Researcher: This site on a fungal Eka-like protein is largely loops, so a binder must satisfy exposed backbone groups while fitting among charged and greasy side chains.

The target sequence is: MTGAKPANCLNALGGQLKKWSSNPVTGYYRNGFCQVGPDDIGNHSVAATLSDPFLDFTASRGNNLRSIGLKAGCKWCLCAARWREAFEFAKSQSLSSNDTINNNPIVPRVNLNATNIKALDVVKLEELRGFADDA

The starting minibinder is: GMSEEEKEEEKEMILQMAEDNPELKAMLDELREEYRREGRMTPELRRKVREFKKKFSEATDYYTEEMLEVMKRVLAAR

In silico complex, binder last:
């Protein structure tokens, strides 16, 4: 937690928060960690890998990450509510019992070891786990 | 502290994110008009800028910890 307030070093699994990305440099404090301090009103806690469907979806909701140079495959610390928004949209698309929400590409894959525990203020651990690449 | 180059880059990213968000764009347009009218960062305008920062942080995944340092540049941009 260099140069930033020393809050929330715990990940969603209760362990030590892992770095998410230095290329692109992500995180509210621009140190590669999805750290959530008291000044991060948006709770940018979810360690995600962006996809084209998510980028399209979130841009349609006023969050155009392509306009700042992000693209599919980029690792980014997402606002938990924006991840939830994509998740809830995917749920609404699962109108038949034949579709599993966990396969919907609109919802970004996540890394639980790099996701801040503050994400659990907004979404449930089991919801994130359905999209986790690491746990 | 940001360098002058970093402040210009931050300004451009804020403008890009706001352009694609109608609510943020509307708020920013109102702030710019007030800044032009007042000619300076008045206490009331500073309060409105903090409100904009809150909304920006809630609405986007672009990080703006240092937004207040660059807001004169953002409001003065043409």
């Amino acid at each position: 937690m260099t140069g930033a307030k020393p809050a929330n070093c715990l990940n969603a699994l209760g362990g030590q928060l892992k770095k998410w990305s230095s290329n692109p440099v992500t995180g509210y404090y621009r140190n590669g960690f999805c750290q959530v301090g008291p000044d991060d009103i948006g709770n940018h806690s979810v360690a995600a890998t962006l996809s084209d469907p998510f980028l399209d979806f979130t841009a349609s909701r006023g969050n155009n990450l392509r306009s700042i140079g992000l693209k599919a495959g980029c690792k980014w610390c997402l606002c938990a509510a924006r991840w939830r928004e994509a998740f809830e949209f995917a749920k609404s698309q699962s109108l038949s019992s034949n579709d599993t929400i966990n396969n919907n590409p609109i919802v970004p894959r996540v890394n639980l070891n790099a996701t801040n525990i503050k994400a659990l203020d907004v979404v449930k651990l089991e919801e994130l786990r359905g999209f986790a690449d690491d746990a | 502290g940001m360098s002058e180059e970093e402040k210009e880059e931050e300004k451009e990213m804020i403008l890009q994110m706001a352009e694609d968000n109608p609510e943020l764009k509307a708020m920013l347009d109102e702030l710019r008009e007030e800044y032009r009218r007042e000619g300076r960062m008045t206490p009331e305008l500073r309060r409105k800028v903090r409100e904009f920062k809150k909304k920006f942080s809630e609405a986007t995944d672009y990080y703006t910890e240092e937004m207040l340092e660059v807001m004169k540049r953002v409001l003065a941009a043409r």

How do they meet?

Modeller: The complexes are computed models, and every binding outcome is a prediction drawn from them. The binder's first helix lies against target Asn64, Ser67 and Ile68, and its third helix meets target Ile41. The following binder loop runs past target Tyr28, Arg30, His44 and Trp76.

Researcher: The first step is E58Y. Binder Glu58, in the third helix, rests against target Ile41. What happens?

Modeller: The change is predicted to be strongly deleterious. No reliable binding arrangement emerges, perhaps because the ring fits poorly where a flexible glutamate lay.

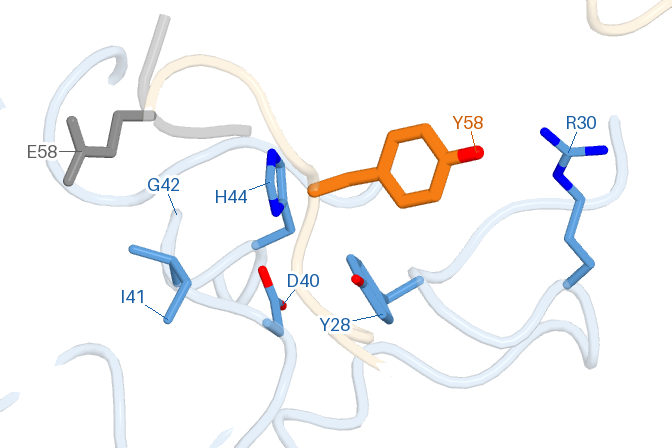
E58Y overlaid on the earlier pose near target Ile41, with the old side chain gray, the new one orange and target residues blue. Each close-up shows one of several predicted models, with close polar atoms joined by dashes; the description keeps to bonds found in a majority of the models.

Researcher: What about Y63R? In the binder loop, Tyr63 touches target Gly27, Tyr28 and His44, hydrogen-bonds to Trp76 and Cys77, and holds target Arg30 through its own backbone.

Modeller: Predicted binding is much weaker, and the binder's placement becomes uncertain. A long, positive side chain may be unwelcome beside target Arg30.

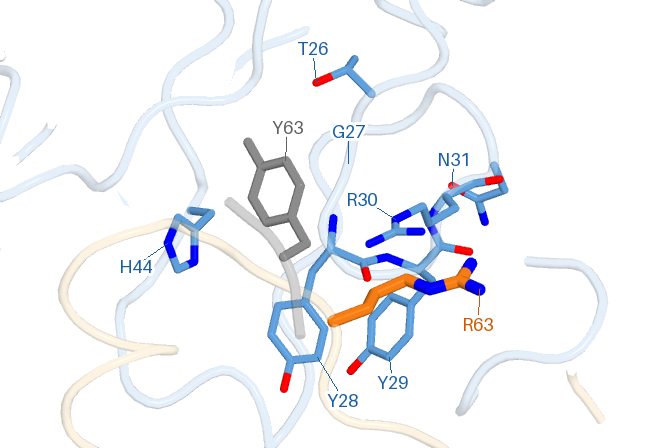
Y63R overlaid on the earlier pose near target Tyr28, Arg30 and His44.

Researcher: And E58I, again replacing the glutamate against target Ile41?

Modeller: It is expected to hurt badly, leaving no dependable pose. Since both tyrosine and isoleucine fail, glutamate's charge or flexibility may matter more than added greasy surface.

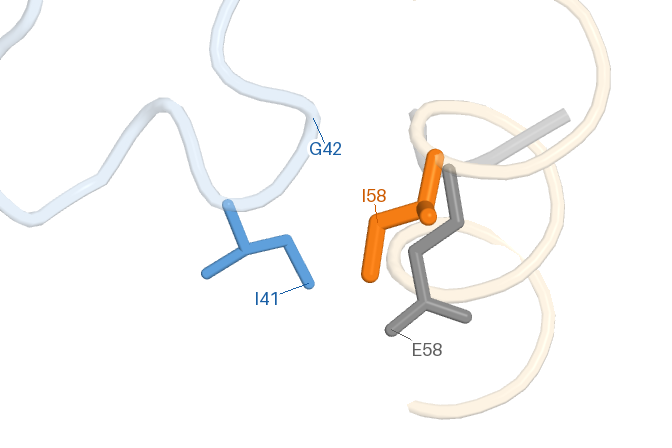
E58I beside target Ile41 and Gly42.

Researcher: Binder Thr60, in the loop, hydrogen-bonds through its backbone to target His44. How does T60I fare?

Modeller: Predicted binding is far weaker, with no well-defined complex. Isoleucine could make the same backbone bond, so the contacts don't explain this; the hydroxyl may help shape the loop.

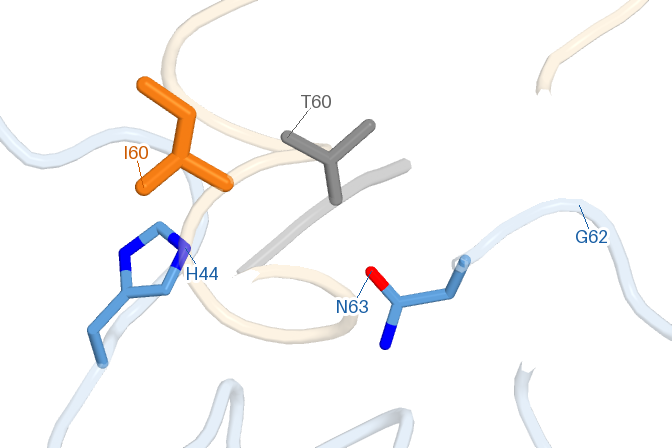
T60I overlaid on the earlier pose near target His44 and Asn63.

Researcher: D20G removes a first-helix aspartate that touches and hydrogen-bonds to target Asn64. What follows?

Modeller: This is predicted to be strongly beneficial, and it enters the working design. Binder Gly20 only grazes target Ala59 and Gly62, while binder Asp61 gains contact with target His44. Possibly the aspartate cost more to strip of water than its bond repaid, or glycine lets the helix end settle.

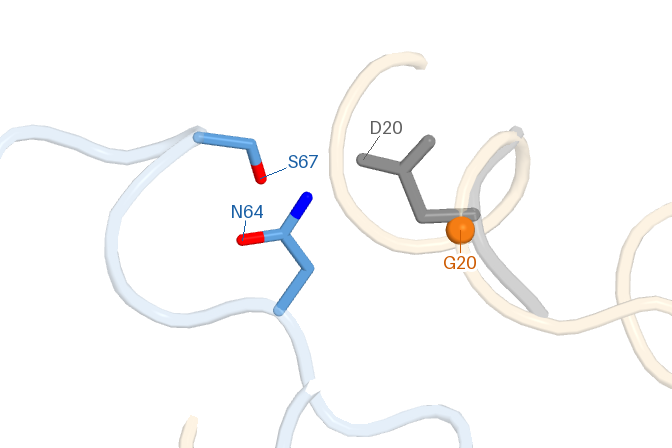
D20G beside target Asn64 and Ser67.

Researcher: On that background, what does Y63G do? Binder Tyr63 has its earlier partners and now also reaches target Thr26.

Modeller: It is expected to help, and joins D20G in the working design. Gly63 keeps the backbone bond to target Arg30, which binder Tyr62 now also touches and hydrogen-bonds. Binder Asp61 trades packing against target His44 and Cys79 for Arg82, and binder Glu10 loses its salt bridge to target Arg30. Glycine may let the loop reseat in a way that bulky tyrosine and arginine cannot.

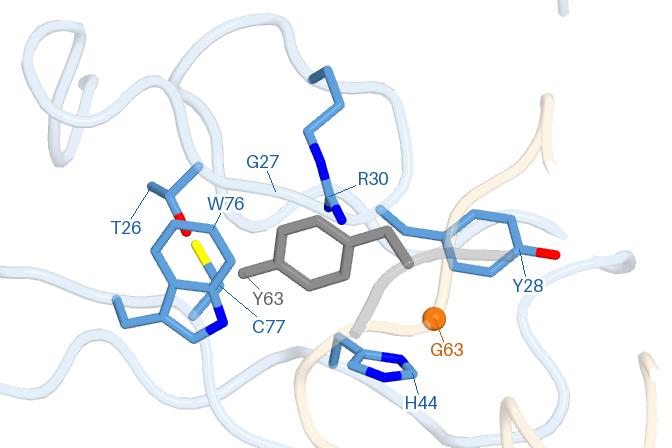
Y63G among target Tyr28, Arg30, His44 and Trp76.

Researcher: D61E lengthens a loop residue that hydrogen-bonds to target Asn63, Trp76 and Cys79 and nestles against Leu65, Leu78 and Arg82. What is the prediction?

Modeller: Predicted binding is much weaker, without a trustworthy pose. The charge is unchanged, which suggests that reaching the backbone of target Cys79 takes aspartate's exact length.

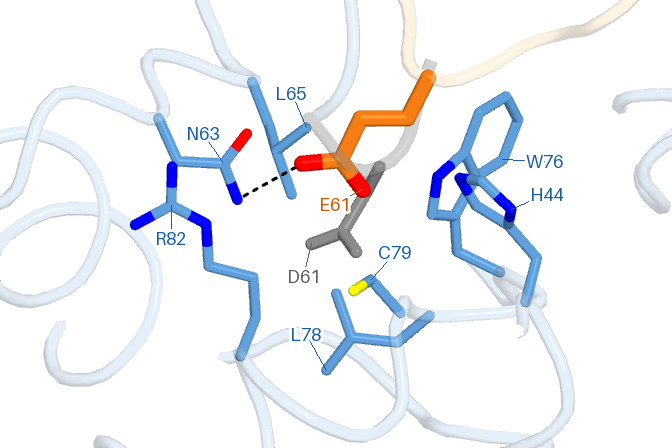
D61E among target Asn63, Trp76, Cys79 and Arg82.

Researcher: Binder Thr64, further along the loop, hydrogen-bonds to the backbone of target Tyr28. What about T64D?

Modeller: That is predicted to be severely deleterious. The binder has no settled position, perhaps because the added negative charge sits poorly near target Asp39.

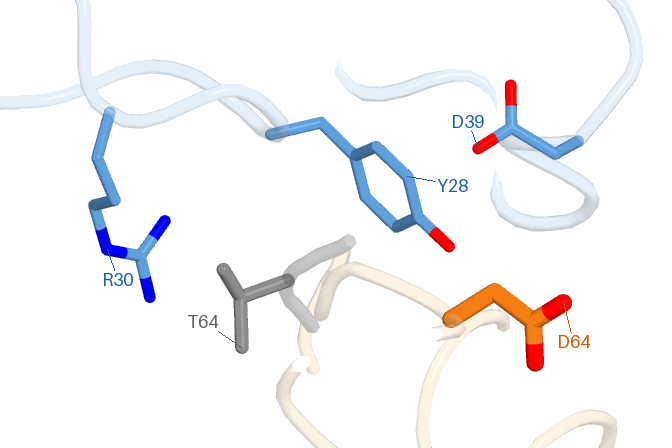
T64D overlaid on the earlier pose near target Tyr28, Arg30 and Asp39.

Researcher: And A59S? Binder Ala59, in the third helix, bonds through its backbone to target Arg82.

Modeller: It is expected to hurt greatly, and no convincing complex forms. Serine favors helices less than alanine does and might disturb that backbone's position.

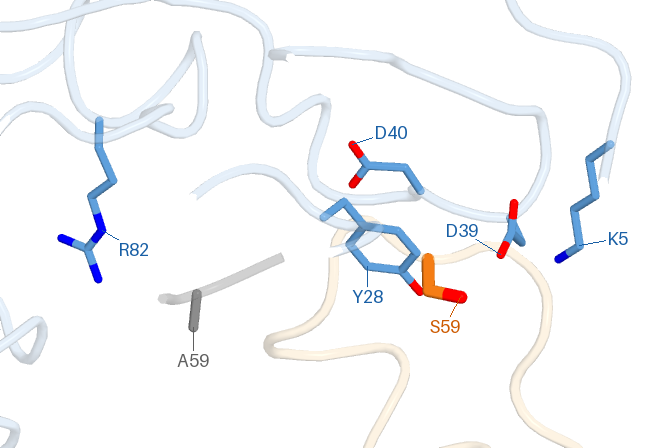
A59S overlaid on the earlier pose near target Asp39 and Arg82.

Researcher: Binder Glu65, in the loop, lies against target Tyr28 and Tyr29, pairs backbones with Tyr28, and sits near the like-charged Asp39. How does E65K compare?

Modeller: It is predicted to be neutral, so the working design keeps glutamate. Lysine preserves the packing and backbone bond and adds a salt bridge to target Asp39. Competition from water may leave that bridge worth little.

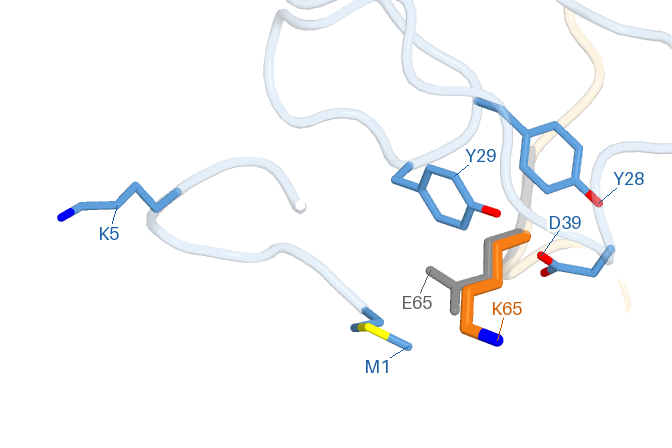
E65K near target Tyr28, Tyr29 and Asp39.

Researcher: M13F replaces a first-helix methionine that leans on target Ile68. What results?

Modeller: Much weaker predicted binding, with the docking left unresolved. A rigid ring probably cannot mold itself to that isoleucine as methionine can.

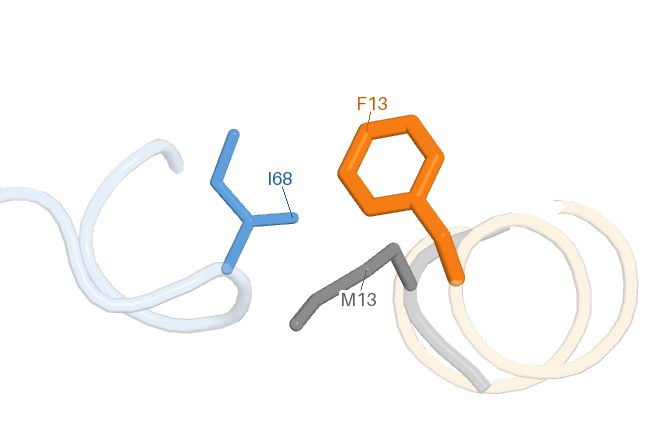
M13F beside target Ile68.

Researcher: What does E65P do at the glutamate lying along target Tyr28 and Tyr29?

Modeller: The change is predicted to be highly deleterious. Proline still touches both rings, and binder Asp61 regains packing against target Cys79, but binder positions 64 and 65 both lose their hydrogen bonds to target Tyr28. Proline's rigidity and missing amide hydrogen are plausible causes.

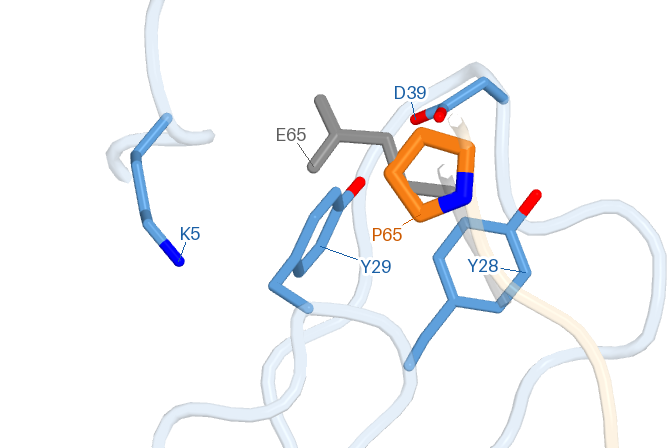
E65P near target Lys5, Tyr28 and Tyr29.

Researcher: And E65I, at the same glutamate?

Modeller: It too is expected to hurt badly. Isoleucine touches only target Tyr29, and the same bonds to Tyr28 vanish, although binder Asp61 again meets target Cys79. Long side chains unbranched near the backbone, like glutamate and lysine, seem to preserve the backbone pairing whatever their charge.

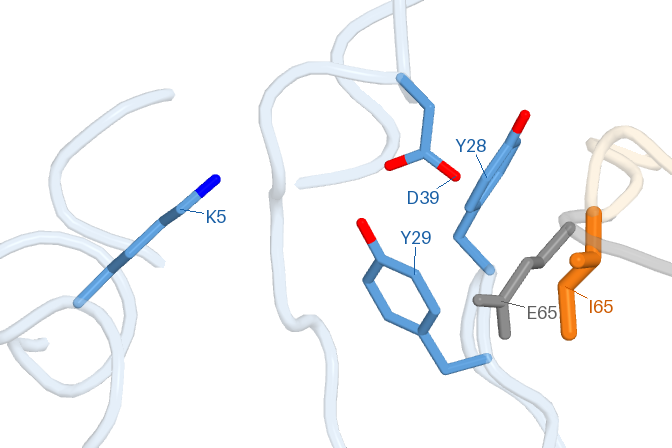
E65I near target Tyr28, Tyr29 and Asp39.

Researcher: D61H alters the binder aspartate held among target Asn63, Leu78, Cys79 and Arg82. How does that step go?

Modeller: Predicted binding is far weaker, and no credible pose remains. Together with D61E, this suggests a pocket suited to a short carboxylate.

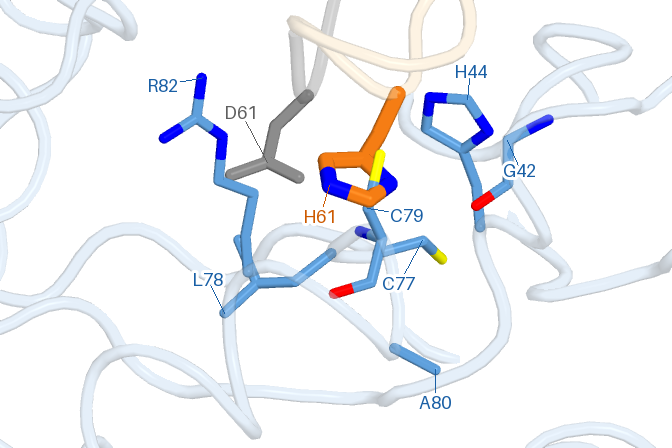
D61H overlaid on the earlier pose near target Leu78, Cys79 and Arg82.

Researcher: Binder Lys53, in the third helix, just brushes target Tyr28. What about K53M?

Modeller: It is predicted to be strongly deleterious. Methionine finds no lasting partner, and binder Thr64 and Glu65 lose their bonds to target Tyr28. Binder Glu10 and Asp61 regain contacts with target Arg30 and Cys79 respectively, apparently without compensating. Lysine may help keep the target tyrosine aligned with the binder loop.

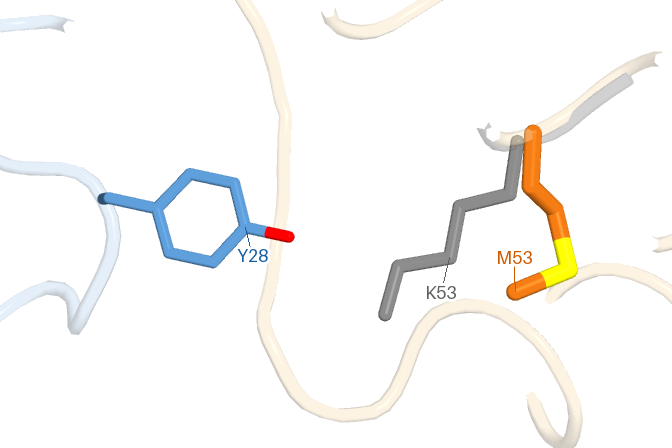
K53M beside target Tyr28.

Researcher: What of A59K, at the binder alanine whose backbone holds target Arg82?

Modeller: That is expected to hurt severely, with no clear bound arrangement. Lysine may repel the arginine, but serine also fails, so a small, nonpolar helix former seems preferred.

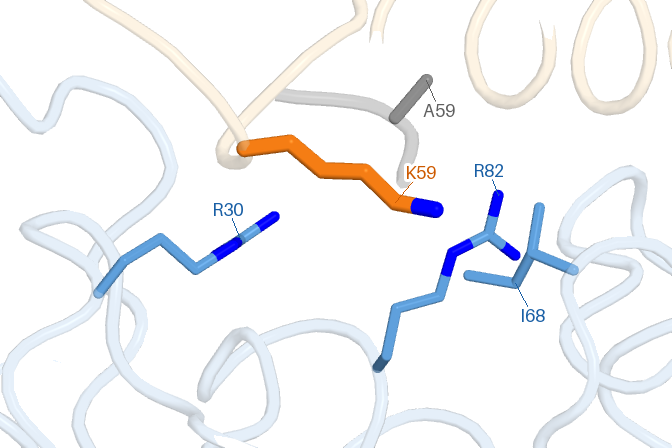
A59K overlaid on the earlier pose with target Arg30, Ile68 and Arg82.

Researcher: Binder Ser57, in the third helix, hydrogen-bonds to the backbone of target Gly42. What does S57L bring?

Modeller: Predicted binding is about the same, and serine stays. Leucine gives up the bond and rests against target Tyr28 and Ile41, seemingly an even trade.

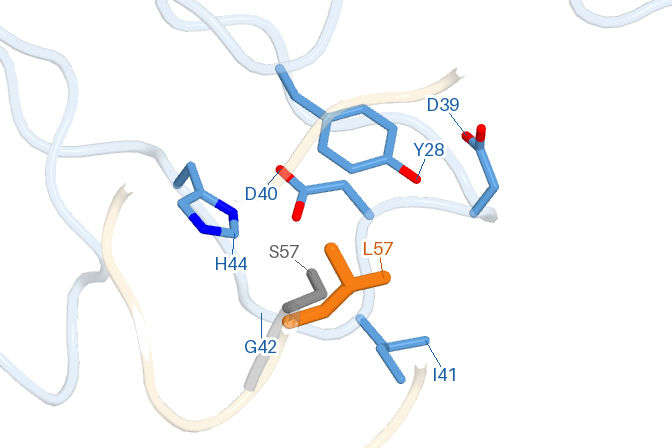
S57L near target Tyr28, Ile41 and Gly42.

Researcher: T64G removes the loop threonine bonded to the backbone of target Tyr28. How does it fare?

Modeller: Predicted binding is stronger, and the working design takes the change. Gly64 only skims target Tyr28 and Arg30, while binder Glu10 recovers its salt bridge to Arg30. The threonine's bond appears dispensable, and glycine may relax the loop without the charge that aspartate brings.

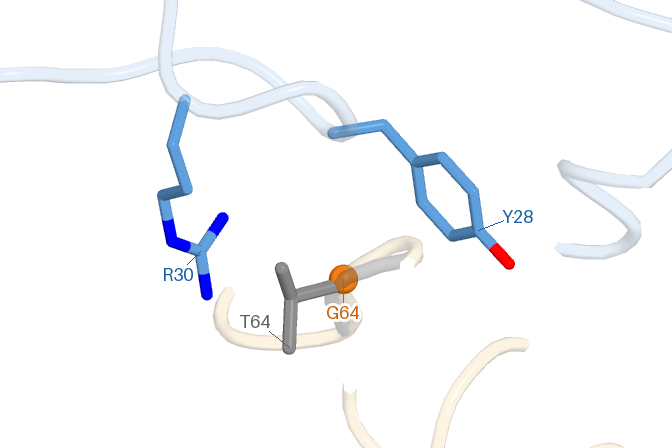
T64G beside target Tyr28 and Arg30.

Researcher: Which variant ranks highest overall?

Modeller: D20G/Y63G/T64G, with much stronger predicted binding than the start and a confidently modelled interface.

Its sequence is: GMSEEEKEEEKEMILQMAEGNPELKAMLDELREEYRREGRMTPELRRKVREFKKKFSEATDYGGEEMLEVMKRVLAAR

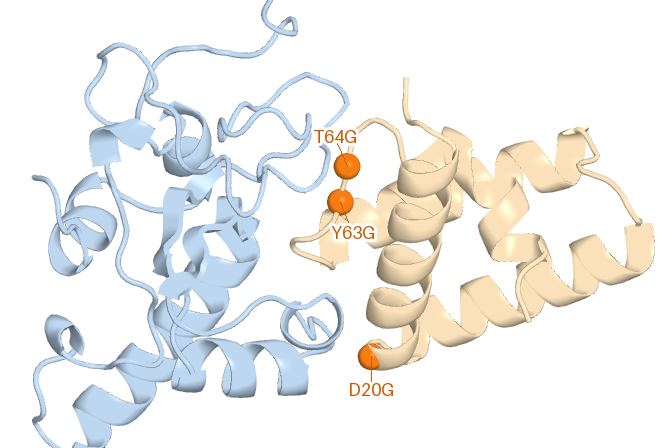
The whole D20G/Y63G/T64G complex, with the target pale blue, the binder pale orange and the changed residues as orange spheres.

Researcher: What does this target want from a binder?

Modeller: The predictions favor a binder whose backbone does much of the bonding: Ala59 to target Arg82, Thr60 to target His44, Tyr62 and Gly63 to target Arg30, and Glu65 to target Tyr28. At the center, binder Asp61 supplies a short carboxylate to the backbone of target Cys79. Alongside, the binder's flexible Met13 and Met17 cover target Ile68.

On the binder, they favor glycine at 20, 63 and 64, and keeping Lys53, Glu58, Ala59 and Thr60. Position 57 accepts serine or leucine, and 65 accepts glutamate or lysine. They disfavor larger residues at 59 and 61, phenylalanine at 13, greasier replacements at 53, 58 and 60, arginine at 63, aspartate at 64, and proline or isoleucine at 65. A loop that seats its backbone well appears to matter more here than a wealth of side-chain contacts.